The target is the CRISPR-associated endoribonuclease Cas2 from Gammaproteobacteria.

Target sequence: MSQYIICYDISCAKRLRKAAKILQGVAIRVQKSVYLLVASERELKKCWQQLVSIVSDSEDLLTCYCVPAHSPLQMFGANVLQEGLFWSGLVEPIKANNMA

Starting nanobody (VHH) binder, numbered sequentially: QVQLQESGGGLVQPGGSLRLSCAASGLIFDISRVGWFRQAPGKEREFVAMISYNGRRTDYADSVKGRFTISRDNGKNTVYLQMDSLKPEDTAVYYCAAAMVVTRRARRPNAYDSWGQGTQVTVSS

Structure prediction before any mutation:
Amino acid sequence: MSQYIICYDISCAKRLRKAAKILQGVAIRVQKSVYLLVASERELKKCWQQLVSIVSDSEDLLTCYCVPAHSPLQMFGANVLQEGLFWSGLVEPIKANNMA
Amino acid sequence: QVQLQESGGGLVQPGGSLRLSCAASGLIFDISRVGWFRQAPGKEREFVAMISYNGRRTDYADSVKGRFTISRDNGKNTVYLQMDSLKPEDTAVYYCAAAMVVTRRARRPNAYDSWGQGTQVTVSS
């Protein structure tokens, strides 16, 4: 299991809804058009192939980053992620001074 | 991140051929787009060729079309650049690059987030 950040900039509303529907089934929305996928490499490949089949090479941007296990995470505005679920070990409220 | 290593560069006469290899580790390589770029002294890094993760789409700079062929063997985690009919103006350091990105501009260096260290190709009489 690895952690991936998938983000996109899709200009067509129809393609945008299709991409969101795919990701909502397998990933956790971190913020608008940004998803955290915790998956095997096989599951990533399947998800990626579905997304690539939807996006437009000429109009859209689709990107995936692998997040190493020890990568520091800082976030501000923790209220933005209040969707009635806690997210153990991945996202925590952070005061502005430090998190190393 | 994917570590990339180019090989196969060298000195060759005009009209000759070389085959460059770009080897990488990890599963992410075979779901990544790979591009070849080159940089001559005093010039900016320029696009040479690109191949999609599954090999079904390729793109070539006009200056190399018909002479260079990009291919990949995902079983060996390797992308190749076959360079035929080499000219002195092909002299450069050749870099392979990779990214999990779908974009309108696959020819720009900033569309790639992993880069090899480069291999020298010299075409000289």

All structures and binding effects described here are computed, not measured.

## Variant 1

D30H, V101Y, V102H and R104K together are predicted to impair binding severely relative to the starting binder, the current lead. The variant cannot be placed reliably. In the lead, CDR1 residue D30 forms a salt bridge with target K45. In CDR3, V101 grazes the target, V102 rests against target V55, D57 and L62, and V102 and R104 make backbone hydrogen bonds to L62 and D57, respectively. Lost charge pairing and added bulk may both contribute.

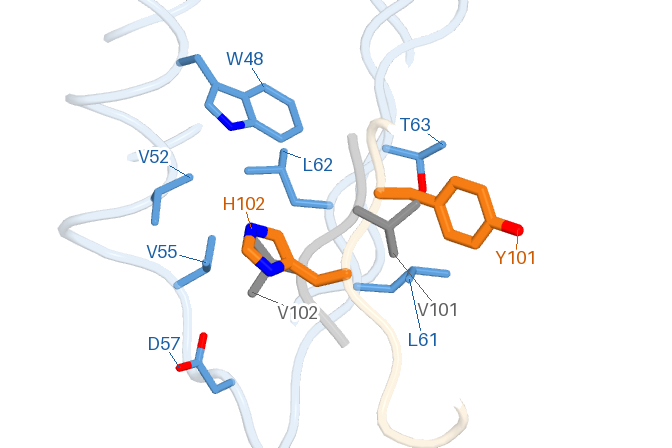
V102H and V101Y near target W48, V55, D57 and L61–T63, with old side chains gray, new ones orange and target residues blue. Only one of the repeated predictions is pictured each time, with dashes for its possible hydrogen bonds; some don't hold up in repeat predictions, and the text doesn't count them.

## Variant 2

The binder with Y53F should bind about as avidly as the current lead. In CDR2, Y53 only brushes target Q49, whereas F53 lies against V52 on the same helix. The hydroxyl appears dispensable, but the substitution is not retained.

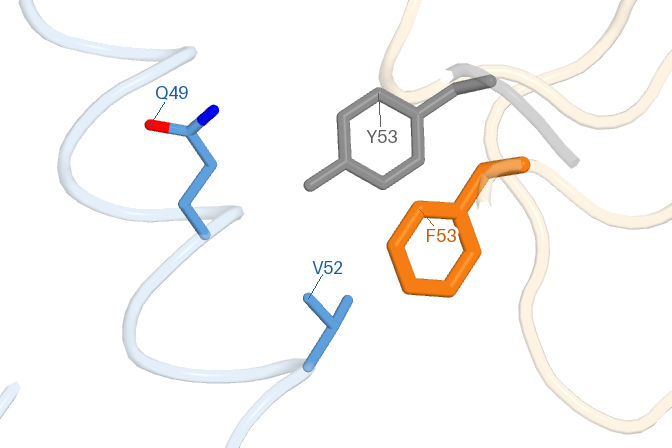
Y53F with target Q49 and V52.

## Variant 3

With M100W and R104T, the modelled complex is much looser, and its arrangement is uncertain. In the lead, CDR3 residue M100 nestles against target L44, W48 and C64 and pairs its backbone with C64. A rigid indole may not fit there, although the loss of R104, which contacts target S58, could also matter.

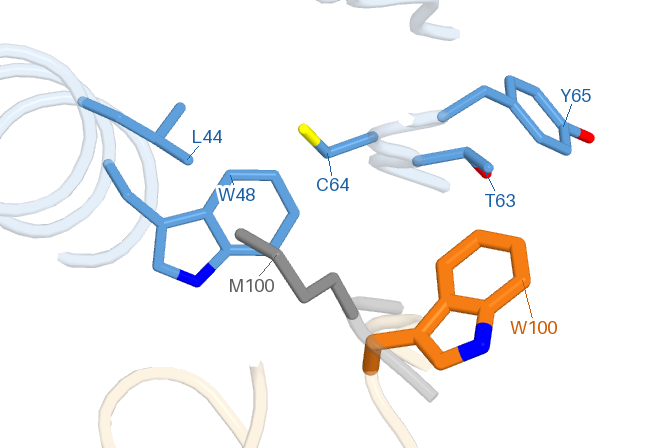
M100W with target L44, W48 and T63–Y65.

## Variant 4

For predicted binding, L27P with V102L is detrimental, and no dependable pose emerges. L27 in CDR1 originally contacts target E41. Proline may constrain this loop, or leucine may overfill the space V102 occupies beside target V55 and L62.

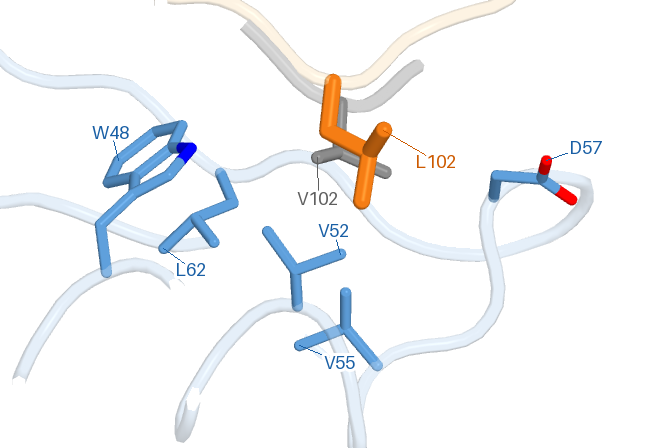
V102L with target W48, V52, V55, D57 and L62.

## Variant 5

After L27S, D30N, Y53I and V101Y, computed binding deteriorates sharply. The new contacts cannot be assigned. N30 lacks the charge that paired with target K45, and S27 offers less surface to target E41, but no single substitution can be blamed.

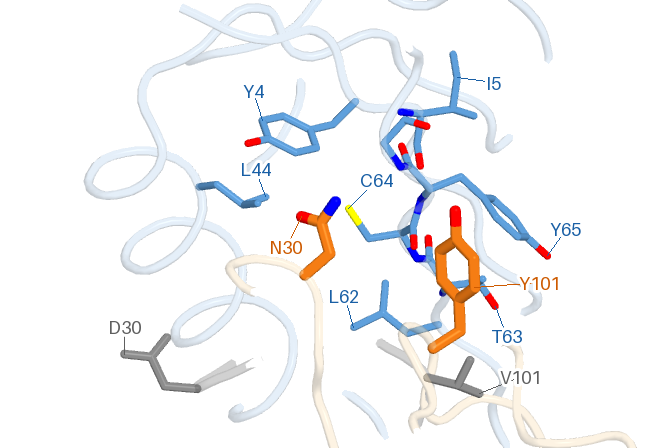
D30N and V101Y laid onto the earlier design's pose, with target residues including L44 and L62–C66.

## Variant 6

The V101L variant, built from the current lead, is predicted to be the stronger binder. V101 only skims target W48 and L61–T63, whereas L101 sits firmly against T63. The longer side chain probably reaches the target strand more effectively. This variant becomes the current lead.

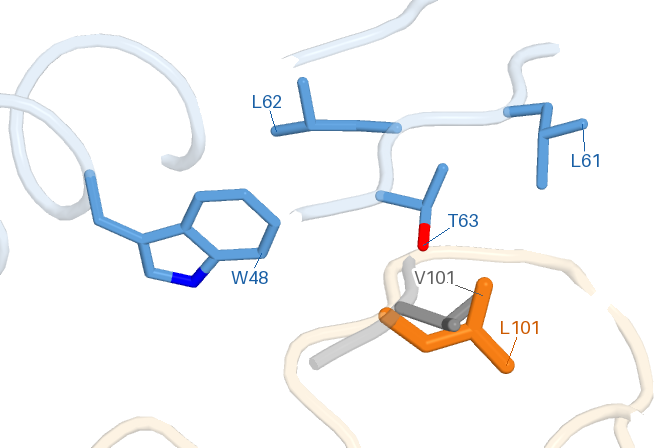
V101L with target W48 and L61–T63.

## Variant 7

M100I merits attention because it is predicted to impair binding greatly on its own. The binder no longer has a well-defined position. Isoleucine is also hydrophobic, so shape is the likely issue: flexible, unbranched methionine may fit among target L44, W48 and C64 where a β-branched residue cannot.

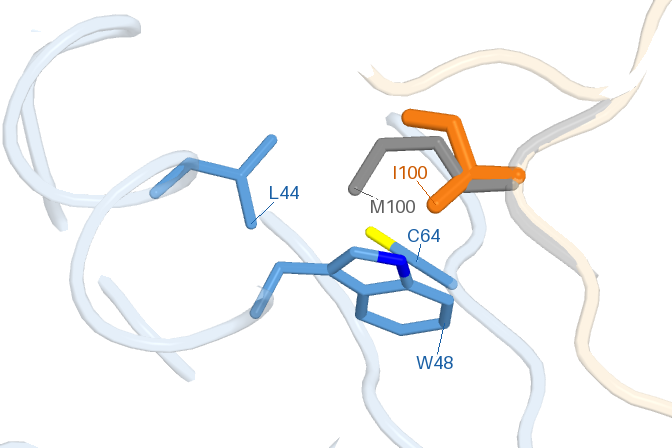
M100I with target L44, W48 and C64.

## Variant 8

The binder with L101I and A111S should bind less avidly than the current lead. I101 loses the firm contact with target T63 and only grazes W48 and L61–T63, which may explain the decline. Position 111 in CDR3 makes no persistent contact as either residue.

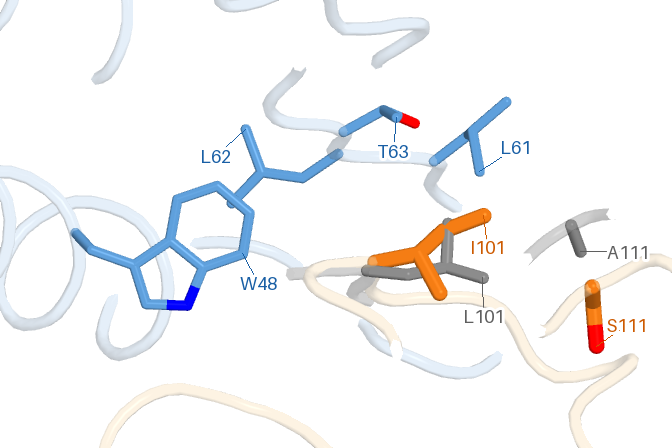
L101I and A111S, with target W48 and L61–T63.

## Variant 9

With Y53G, L101I, A111S and D113N, the modelled complex is tighter than with the current lead. G53 gives up the tyrosine's contact with target V52, I101 shifts from target T63 to L61, and a marginal contact at CDR3 position 113 moves from target C64 to Y65.

Comparison with variant 8 points to Y53G, D113N or both as the source of the reversal, perhaps by letting CDR3 settle differently. All four substitutions are carried forward.

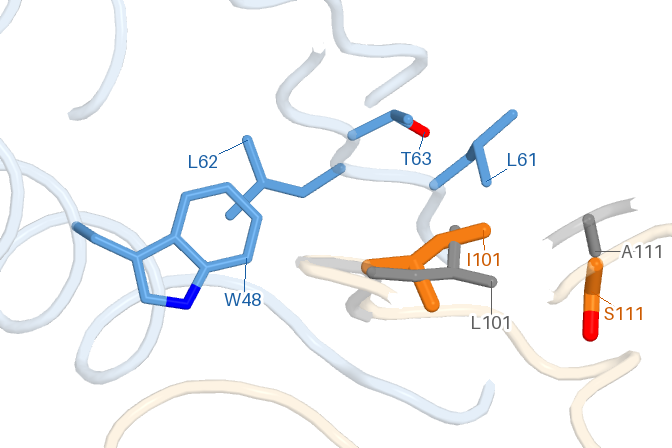
L101I and A111S, with target W48 and L61–T63.

## Variant 10

In terms of predicted binding, V102G is highly detrimental, leaving the binding mode unresolved. Glycine removes the side chain that meets target V55, D57 and L62. Its flexibility may also destabilize the backbone pairing with L62.

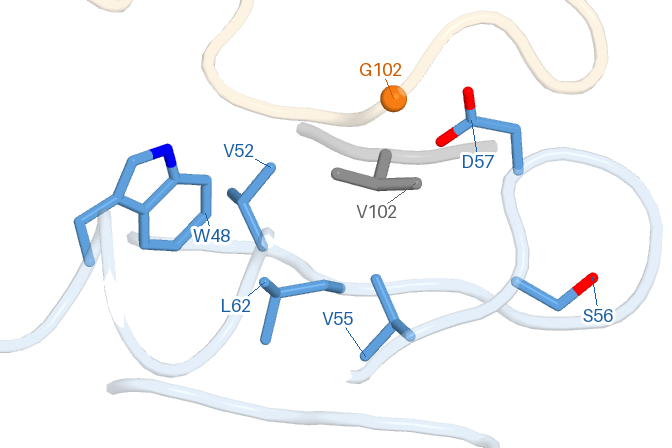
V102G with target W48, V52, V55–D57 and L62.

## Variant 11

After A106P and N113T, computed binding improves. T113 lies against target Y65, which N113 only brushed, and its methyl group may suit the aromatic ring. P106 makes no lasting contact but could stiffen CDR3.

Elsewhere, binder L27 gains a backbone hydrogen bond to target E41, and binder R104 gains contact with target E59 while losing its backbone bond to D57. Both substitutions enter the current lead, with their separate contributions unknown.

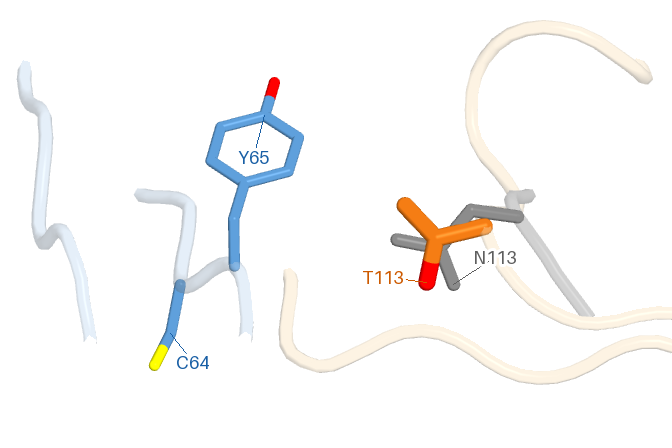
N113T with target C64 and Y65.

## Variant 12

The I31D variant is predicted to be a far weaker binder than the current lead, with no trustworthy pose. I31 in CDR1 covers K45, W48 and Q49 of the target helix. Aspartate is probably costly to bury beside W48, despite the nearby lysine.

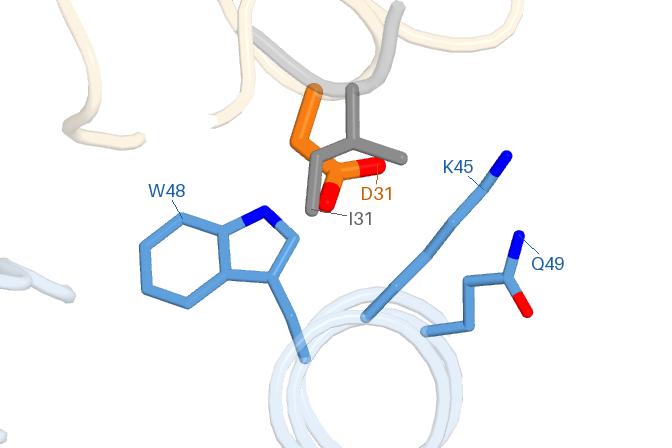
I31D with target K45, W48 and Q49.

## Variant 13

R57Y, M100T, I101L and V102T in combination are predicted to impair binding heavily, and the interface cannot be modelled with confidence. The salt bridge from binder R57 in CDR2 to target D57 is no longer possible. Threonine also brings hydroxyls to two largely hydrophobic sites, and at position 100 it shares the branching of the poorly tolerated isoleucine.

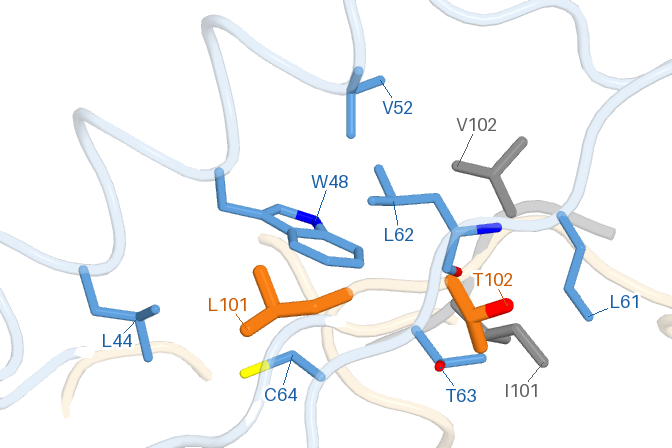
V102T and I101L laid onto the earlier design's pose, with target L44, W48, V52 and L61–C64.

## Variant 14

The binder with T103N should bind about as avidly as the current lead. Both CDR3 residues only skirt target D57, D60 and L61, consistent with a peripheral position. Binder R104 loses its contact with target E59 at no evident cost. T103 is kept.

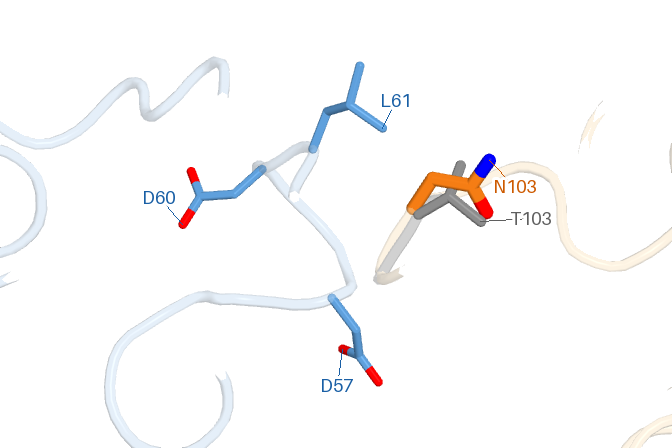
T103N with target D57, D60 and L61.

## Variant 15

With L27V and R104G, the modelled complex is much looser. V27 still touches target E41 but loses the backbone hydrogen bond. G104 abandons target S58 and E59 and merely grazes L61. Binder T103 gains contact with target D57 and a hydrogen bond to the D60 backbone, which apparently cannot offset the losses at both ends of the interface.

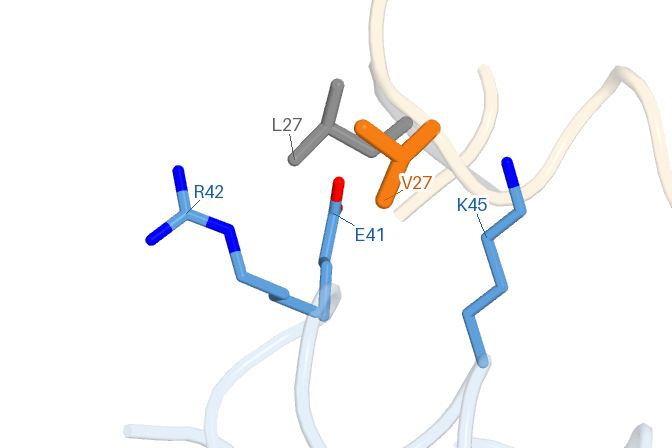
L27V with target E41, R42 and K45.

## Variant 16

For predicted binding, R33Q is beneficial. Neither residue at this CDR1 position holds a steady contact with the target, although binder framework residue Q1 now meets target Y65. The contacts do not establish the cause, and the effect may be indirect. This variant becomes the current lead.

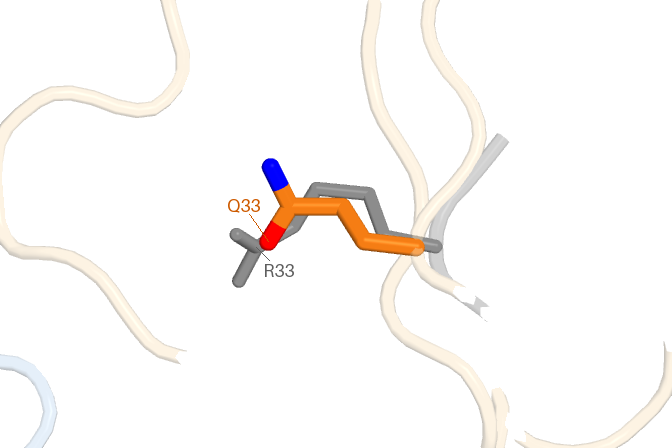
R33Q, with no target residue close enough to be drawn.

## Variant 17

After I31S, I101L, T103Y and T113M, computed binding deteriorates markedly, and no reliable complex is obtained. The lead places I31 against target K45 and W48, I101 against L61 and T63, and T113 against Y65. A polar residue at position 31 is a plausible cause, as in variant 12, but the other substitutions may contribute.

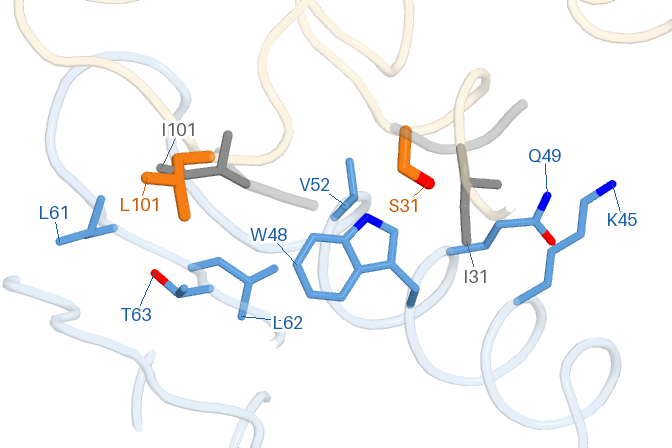
I101L and I31S with target K45, W48, Q49, V52 and L61–T63.

## Variant 18

The variant bearing G26S, L27I, R57I and I101V is predicted to bind more weakly than the current lead. In CDR1, S26 gains a hydrogen bond to target E41, and I27 contacts E41 and R42 but loses the backbone bonds to E41 and K45. Binder I57 cannot form the salt bridge with target D57, and V101 keeps target T63 but releases L61.

Binder I31 gains target Q49, while binder Q1 loses Y65. The lost polar interactions may outweigh the additions.

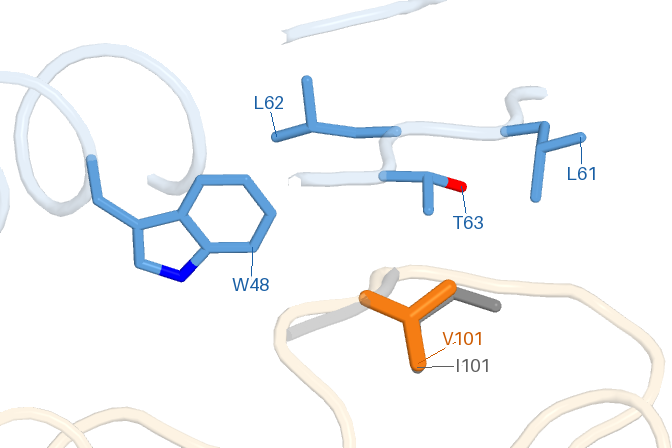
I101V with target W48 and L61–T63.

## Variant 19

I101V with V102S is predicted to impair binding severely, leaving the binder's placement uncertain. V101 allowed a defined pose in earlier designs, so suspicion falls mainly on S102. Serine probably covers too little of the surface that valine meets at target V52, V55, D57 and L62.

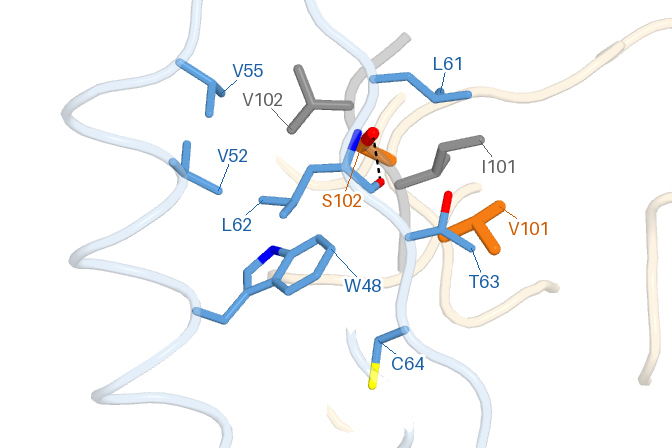
V102S and I101V with target W48, V52, V55 and L61–C64.

## Final design and target preferences

Variant 16 is the best design overall, with a confidently modelled interface and predicted binding far stronger than that of the starting binder. It carries R33Q, Y53G, V101I, A106P, A111S and D113T.

Final sequence: QVQLQESGGGLVQPGGSLRLSCAASGLIFDISQVGWFRQAPGKEREFVAMISGNGRRTDYADSVKGRFTISRDNGKNTVYLQMDSLKPEDTAVYYCAAAMIVTRRPRRPNSYTSWGQGTQVTVSS

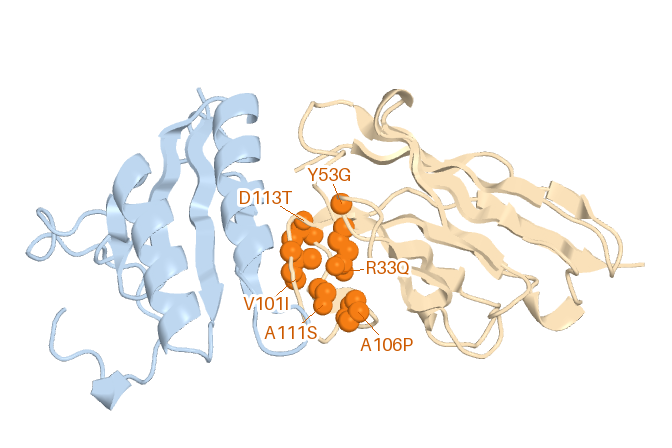
The final complex, with the target pale blue, the binder pale orange and side chains that differ from the start as orange spheres.

The predictions favor a CDR3 that pairs its backbone with the target strand at L62 and C64 while presenting precisely shaped hydrophobic side chains. Binder M100 meets target L44, W48 and C64, and binder V102 meets V52, V55 and L62. In CDR1, I31 covers target K45 and W48. Every variant altering one of these three positions fares worse, with direct evidence from M100I, V102G and I31D.

Around this core, the favored design keeps binder D30 paired with target K45, binder R57 with target D57, binder L27 against target E41 and binder R104 against target S58 and E59. These were changed only in combinations, so their individual importance is less certain.

The predictions leave room for adjustment at binder position 101, where leucine or isoleucine suits target L61 and T63 depending on the other substitutions, and at 113, where threonine meets target Y65. Positions 53 and 103 tolerate the conservative changes tested, and glutamine is preferred to arginine at 33. They argue against branching or bulk at 100, small, polar or larger residues at 102, and a charged or polar residue at 31.